A Minibinder Against the PH Domain of Docking Protein 2

The target was the pleckstrin homology (PH) domain of human Docking protein 2.

Target sequence: GAVKQGFLYLQQQQTFGKKWRRFGASLYGGSDCALARLELQEGPEKPRRCEAARKVIRLSDCLRVAEAGGEASSPRDTSAFFLETKERLYLLAAPAAERGDWVQAICLLAF

Starting binder, a helical miniprotein of 83 residues: QPPDERLFRSPKHRMLFALLARLAMWGMSQDEAERRVRRFAADLRVPVSPEDLRVVRRMYRRFRAAARGARSSRELFEAVVRQ

A model of the two together, with the target as the first chain:
């Protein structure tokens, strides 16, 4: 089962700027059957794509997980952090009281 | 050279070497790998001594040499541990 669950926002590029989208987040440790990973699932408000709109970030691809500076314009009561992989830099935000726990949990499983 | 097996028992070194294996699979240069290790450690507030950097440089050469025979960073890490 998941080591940690909750909600994370992911910043996505739009035509006229950037938008934060909320995802259900599940963090898994590795097992014989599956690699350690962070899964992001869109909320139920997205018809048909909710079941298909799953993002999987393999922690073995992670190069850096770090708190973002105060210049990140994240949602109210959240704090941002980076998760960098070879293929993409993810800018995520967690509830402010939980960001440290998310960064630590991801780092411990990735490294 | 110091026995590499002892280095893999240190949680700090294991964490740094996990990063090195990924950078080696990507084919990053020695200088870029060192820059990324410094940034990585700084972000996590992990102290890195000059001796740690010498170890990182030496071990990166080993990871780069073994990367040809590995299909993933996990496989590469395990192969170097067994040396």
């Amino acid at each position: 089962g998941a080591v940690k669950q909750g909600f994370l926002y992911l910043q996505q590029q739009q035509t006229f700027g950037k938008k934060w989208r909320r995802f259900g987040a599940s963090l898994y440790g590795g097992s014989d059957c599956a690699l350690a990973r962070l899964e992001l699932q869109e909320g139920p408000e997205k018809p048909r794509r909710c079941e298909a709109a799953r993002k999987v970030i393999r922690l073995s691809d992670c190069l850096r997980v770090a708190e973002a500076g105060g210049e990140a314009s994240s949602p109210r009561d959240t704090s941002a952090f980076f998760l960098e992989t070879k293929e993409r830099l993810y800018l995520l935000a967690a509830p402010a009281a939980e960001r440290g726990d998310w960064v630590q949990a991801i780092c411990l499983l990735a490294f | 050279q110091p026995p590499d097996e002892r280095l893999f028992r240190s949680p700090k070194h294991r964490m740094l070497f996990a990063l090195l294996a990924r950078l080696a699979m990507w084919g990053m240069s020695q200088d870029e790998a060192e820059r990324r290790v410094r940034r990585f450690a700084a972000d996590l507030r992990v102290p890195v001594s000059p001796e740690d950097l010498r170890v990182v440089r030496r071990m990166y050469r080993r990871f780069r040499a073994a990367a040809r025979g590995a299909r993933s960073s996990r496989e590469l890490f395990e192969a170097v541990v067994r040396q």

The site on the target combined a hydrophobic patch (Leu63, Cys107, Leu108 and Phe111) with accessible backbone at Leu59, Ser60, Cys62 and Ala110. Beside these lay Ala66 and the charged Arg64, Glu84 and Lys86. The binder faced this surface with its second and third helices.

All structures and changes in binding described here were computed, and none was checked by experiment. Each mutant was made from, and compared with, the best design up to that point, called the baseline.

1. The prediction for Arg39Tyr gave its effect on binding as essentially null. In the binder's third helix, Arg39 had rested against target Arg64, placing two positive charges close together. Tyrosine removed that pairing but found no lasting partner. Elsewhere, binder Met15 gained target Leu108 and binder Trp26 gained target Asp61, while binder Arg22 and Leu44 left target Leu63 and Cys107, respectively. These changes may have offset one another, and the mutation was not kept.

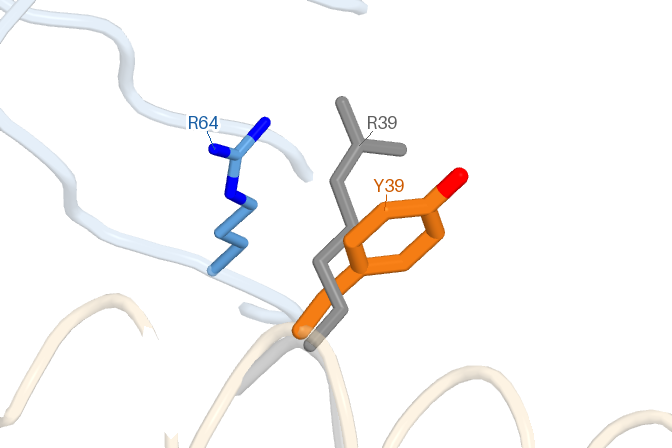
Arg39Tyr beside target Arg64, with the old side chain in gray, the new one in orange and the target in blue. Throughout, dashed lines are the polar contacts of just the one model drawn; only those that persist from model to model count as bonds in the text.

2. When Ser73Thr was introduced into the baseline, predicted binding was left essentially unchanged. Ser73, in the binder's fifth helix, only grazed target Ser60, and threonine made no persistent contact, so there was apparently little to lose. Serine stayed.

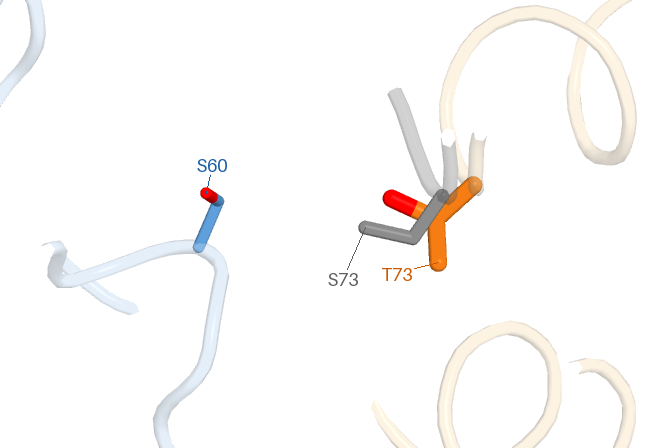
Ser73Thr with target Ser60.

3. The binder bearing Arg22Lys was predicted to outperform the baseline. From the second helix, Arg22 had donated hydrogen bonds to the backbone of target Leu59, Ser60, Cys62 and Ala110 while lying against Ser60, Leu63 and Phe111. Lysine preserved all of this except the packing on Ser60. Its compact ammonium group may have fitted the cluster of backbone carbonyls better than the broad, flat guanidinium. This mutant became the baseline.

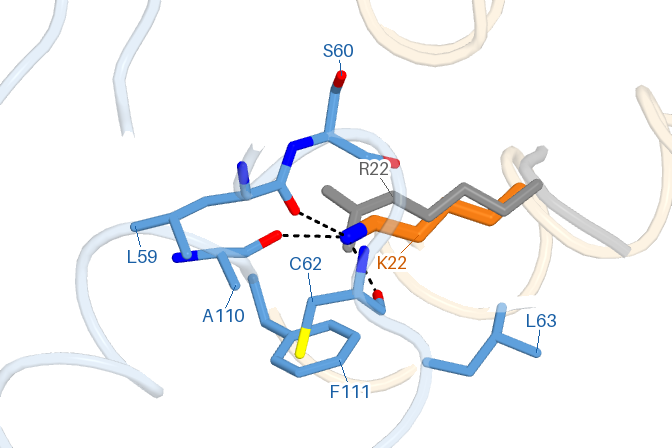
Arg22Lys among target Leu59, Ser60, Cys62, Leu63, Ala110 and Phe111.

4. The Arg45Glu mutant, set against the baseline, was modelled as an equivalent binder. Arg45, in a binder loop, had only brushed target Glu67, and glutamate held no stable contact, suggesting that charge mattered little here. Binder Met15 picked up target Cys107 and Leu108, while binder Lys22 and Leu44 lost target Leu63 and Cys107, respectively. The mutation was set aside.

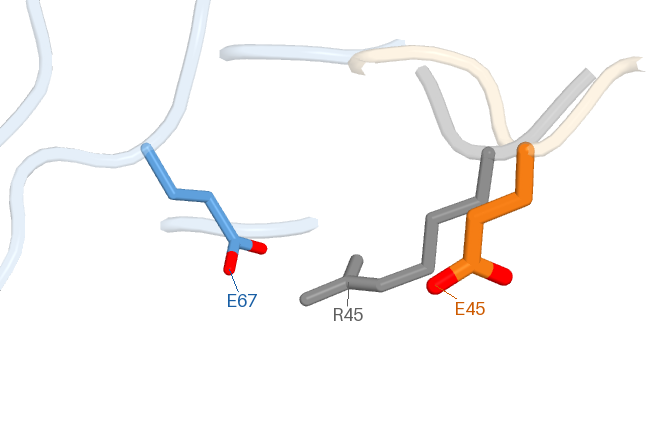
Arg45Glu with target Glu67.

5. On this prediction, Lys22Glu would have made binding far weaker. Binder Lys22 had bonded to the target backbone and leaned on target Leu63 and Phe111, whereas the mutant could not be placed reliably on the target. A carboxylate cannot donate those hydrogen bonds and would probably be repelled by the carbonyl oxygens. Lysine was retained.

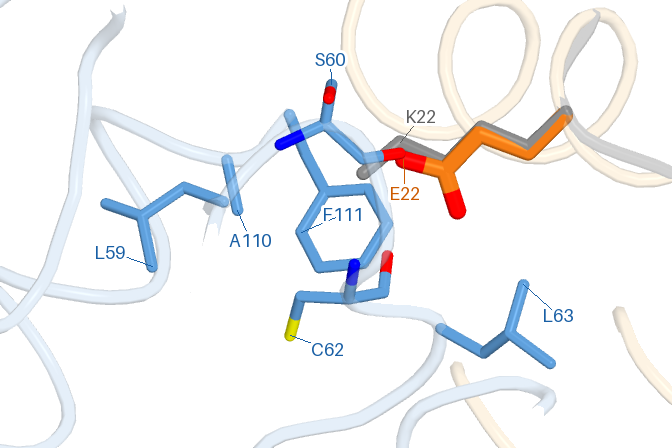
Lys22Glu, laid onto the earlier design's pose, with target Leu59, Ser60, Cys62, Leu63, Ala110 and Phe111.

6. Trp26Arg on the binder sent predicted binding sharply down from the baseline. Trp26, in the second helix, had covered target Asp61, Leu63 and Lys86. Arginine engaged none of them consistently, and binder Leu19 also came away from target Leu63. Replacing an aromatic face with a positive charge near target Lys86 was the likely cost, and the mutation was dropped.

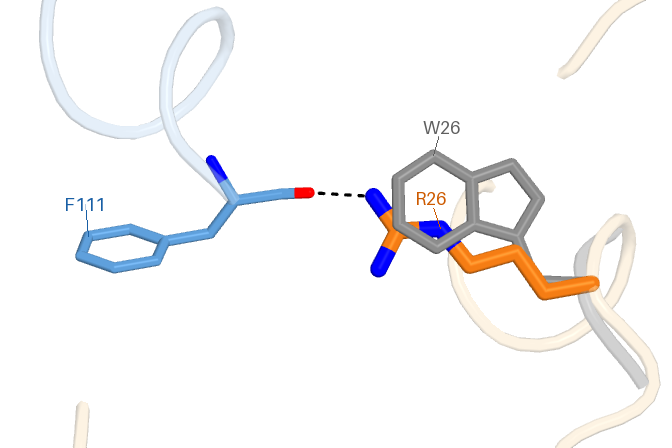
Trp26Arg with target Phe111, the old binder laid onto the new pose.

7. The computed effect of Trp26Gln on binding was unfavorable. Glutamine gave up the packing of tryptophan for a hydrogen bond to the backbone of target Phe111, and the binder shifted. New contacts formed: a salt bridge from binder Lys12 to target Glu67, packing of binder Met15 on target Gln104, and a bond from binder Lys22 to the target backbone at Leu108 in place of Leu59. These apparently did not repay the lost hydrophobic contacts, which included binder Ala18 on target Phe111 and binder Leu19 on target Leu63. The baseline stood.

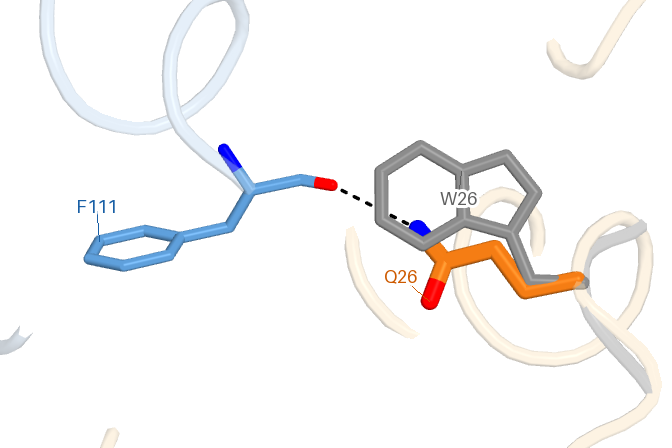
Trp26Gln with target Phe111, the old binder laid onto the new pose.

8. When Arg39His was introduced, modelled binding was greatly weakened. Histidine lost the contact with target Arg64 and established no other. Tyrosine had done the same without penalty in the starting design, so the contacts did not explain the size of this loss. Arginine was kept.

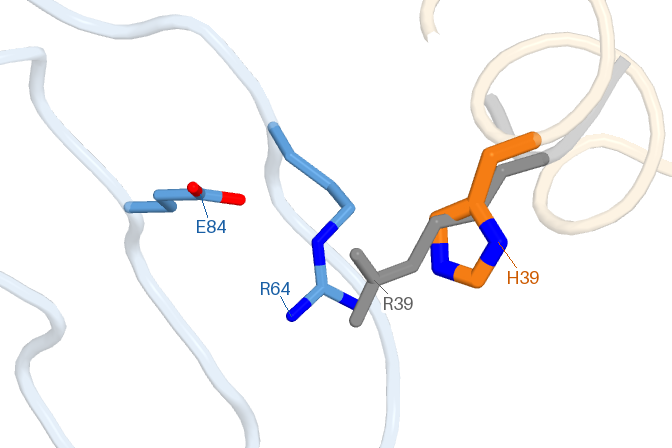
Arg39His with target Arg64 and Glu84.

9. The binder bearing Arg39Asp underperformed the baseline in the prediction. An acid might have been expected to pair with target Arg64, but the short aspartate formed no salt bridge and lost the packing that arginine had supplied. Nearby like charges thus did not guarantee a gain from charge reversal, and the mutation was discarded.

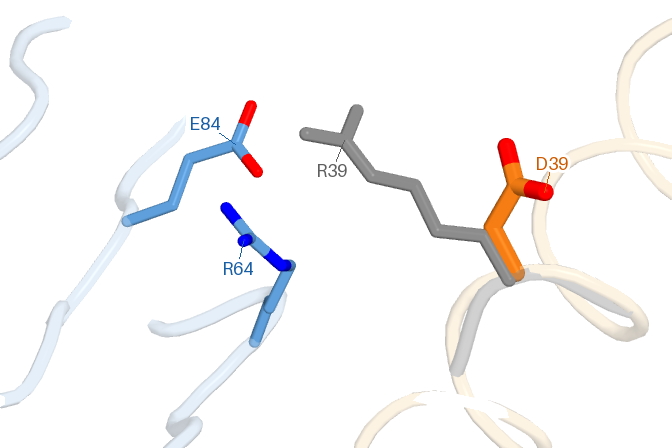
Arg39Asp with target Arg64 and Glu84.

10. Set against the baseline, the Ala18Glu mutant was predicted to bind about equally well. At this second-helix position both residues touched target Phe111, glutamate presumably through its methylene groups. Target Cys107 exchanged its contact with binder Leu44 for contacts with binder Met15 and Phe40. The mutation was not carried forward.

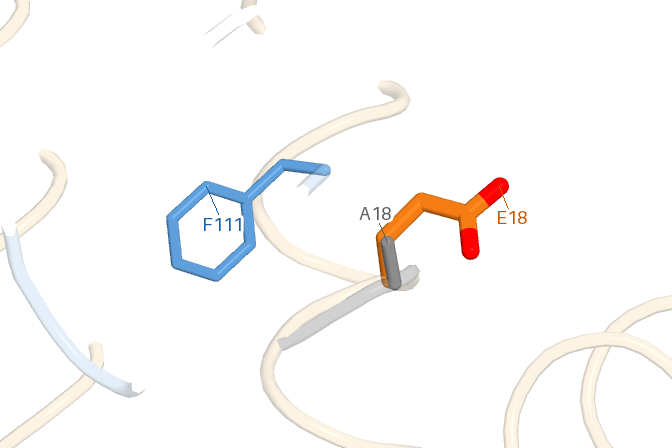
Ala18Glu with target Phe111.

11. By the calculation, Trp26Phe made binding stronger. Phenylalanine still lay against target Leu63 and Lys86 but no longer reached Asp61. Binder Met15 gained target Cys107 and Leu108, while binder Leu44 left Cys107. Taken with the arginine and glutamine mutants, this suggested that the position favored a hydrophobic ring, with the smaller one seating more easily. Trp26Phe joined Arg22Lys in the baseline.

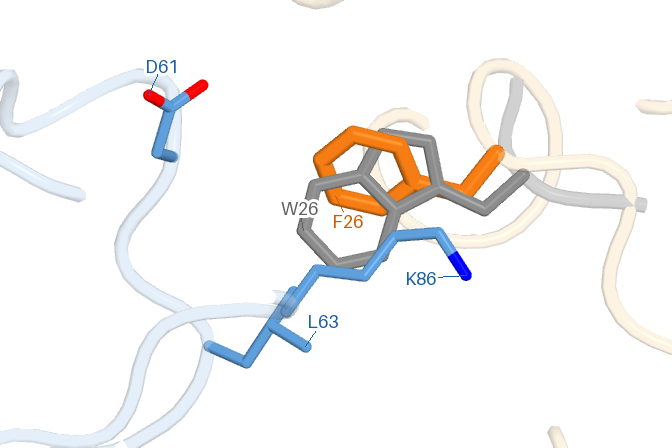
Trp26Phe with target Asp61, Leu63 and Lys86.

12. With Arg36Met on the binder, computed binding fell far below the baseline. Arg36, in the third helix, had formed a salt bridge with target Glu84. Methionine offered length without charge, and no dependable binding arrangement emerged, probably because the ion pair had helped to position the helix. The mutation was rejected.

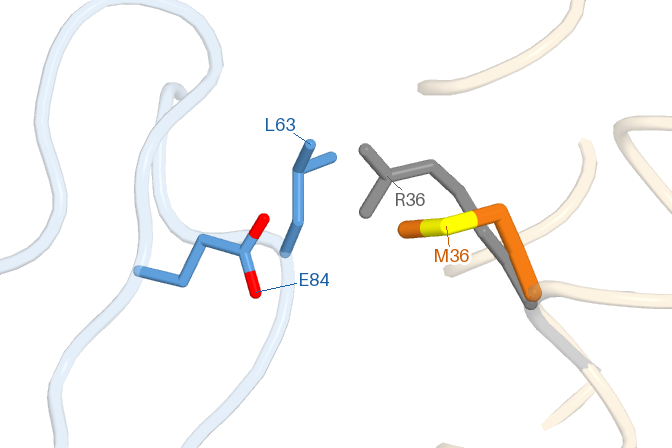
Arg36Met with target Leu63 and Glu84.

13. The prediction for Arg36Thr gave its effect on binding as strongly unfavorable. Short, neutral threonine could not replace the salt bridge to target Glu84, and the binder's placement was again uncertain. Its branched side chain also suits helices poorly, although the lost charge could account for both this result and that of methionine. Arginine remained.

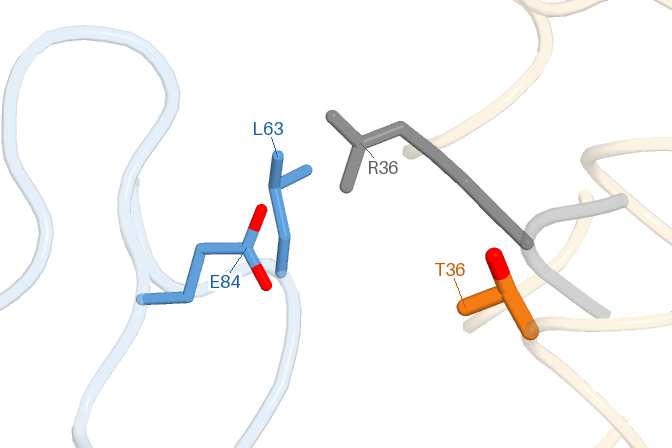
Arg36Thr with target Leu63 and Glu84.

14. When Phe40Trp was introduced into the baseline, predicted binding was severely weakened. Both rings reached target Phe111 from the third helix, but with tryptophan present, binder Met15 lost target Cys107 and Leu108. The bulkier indole may have disturbed the neighboring packing. Phenylalanine was kept.

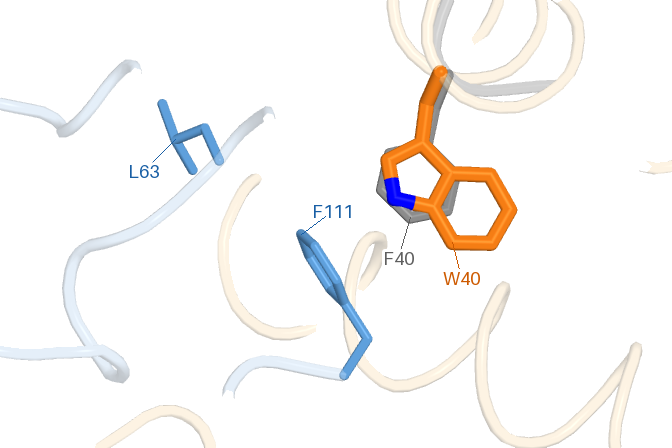
Phe40Trp with target Leu63 and Phe111.

15. The binder bearing Arg36Lys was computed to underperform the baseline. Lysine maintained the salt bridge to target Glu84, and both it and binder Leu23 gained contact with target Leu63, while binder Met15 lost target Leu108. The penalty was milder than with neutral residues, implying that charge mattered most and that arginine's reach or hydrogen-bonding geometry added something further. The baseline was unchanged.

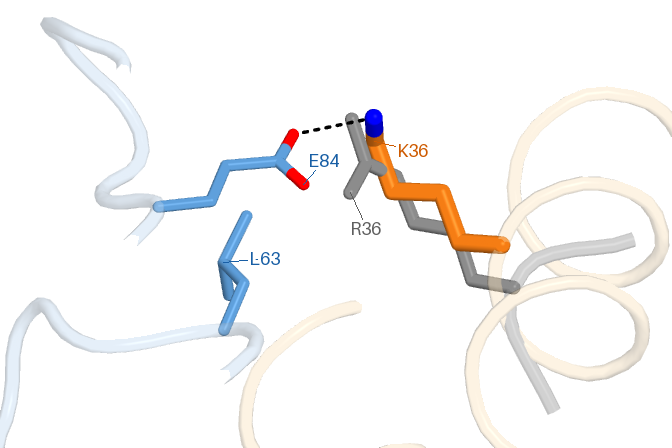
Arg36Lys with target Leu63 and Glu84.

16. The Leu7Tyr mutant, compared with the baseline, was an equivalent binder in the model. Neither side chain engaged the target from this position in the first helix, which probably explained the indifference. The mutation was not adopted.

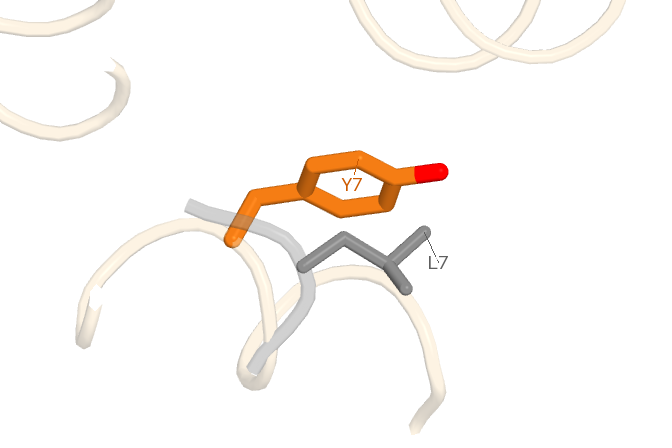
Leu7Tyr, with no target residue near enough to be drawn.

17. On this prediction, Arg36Phe would have made binding much weaker. The ring offered no charge to pair with target Glu84, and the mutant had no well-defined position on the target. Aromatic bulk seemed no better a substitute for the salt bridge than the other neutral side chains, and arginine stayed.

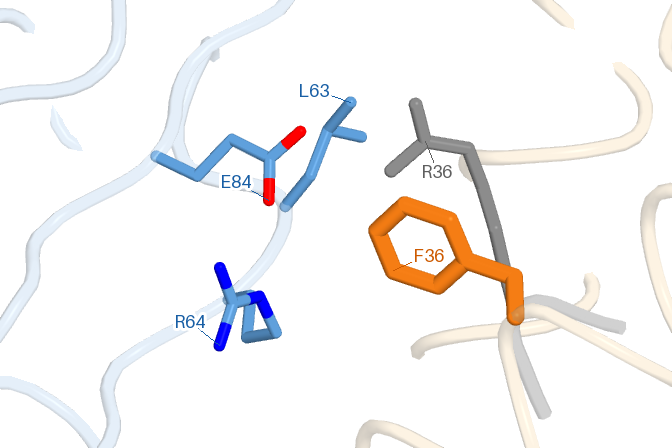
Arg36Phe with target Leu63, Arg64 and Glu84.

18. Ala18Val on the binder raised predicted binding above the baseline. Like alanine, valine sat against target Phe111, and no new partner appeared. Its additional methyl groups plausibly covered the ring more fully, a benefit that the larger but charged glutamate had not delivered. The mutation was kept.

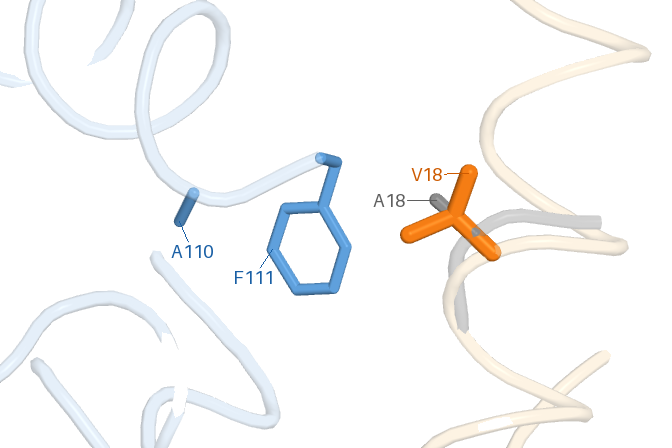
Ala18Val with target Ala110 and Phe111.

The best design overall was Ala18Val+Arg22Lys+Trp26Phe. It was predicted to bind far better than the starting design, and its interface was modelled with confidence.

Final sequence: QPPDERLFRSPKHRMLFVLLAKLAMFGMSQDEAERRVRRFAADLRVPVSPEDLRVVRRMYRRFRAAARGARSSRELFEAVVRQ

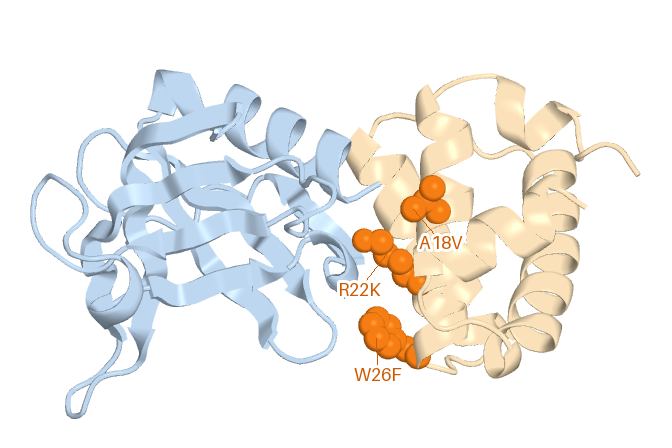
The whole final complex, with the target in pale blue, the binder in pale orange and the side chains that differ from the start as orange spheres.

The predictions favored a binder that covered the target's hydrophobic patch with closely fitted nonpolar side chains. Binder Met15, Val18, Leu19 and Phe40 gathered around target Phe111, while binder Leu19, Leu23 and Phe26 met target Leu63. Fit appeared to count for more than bulk: valine was preferred at binder position 18, and phenylalanine over tryptophan at both 26 and 40.

Among the binder's charged residues, the predictions favored lysine at 22 to bond with the target's backbone carbonyls and arginine at 36 to pair with target Glu84. Binder Asp43 formed a salt bridge with target Arg64 but was never varied, and no replacement improved on binder Arg39. The changes to avoid were an acid at 22, arginine or glutamine at 26, histidine or aspartate at 39, tryptophan at 40, and any of the tested replacements at 36, especially neutral ones. The mutations tried at peripheral binder positions 7, 45 and 73 made little predicted difference.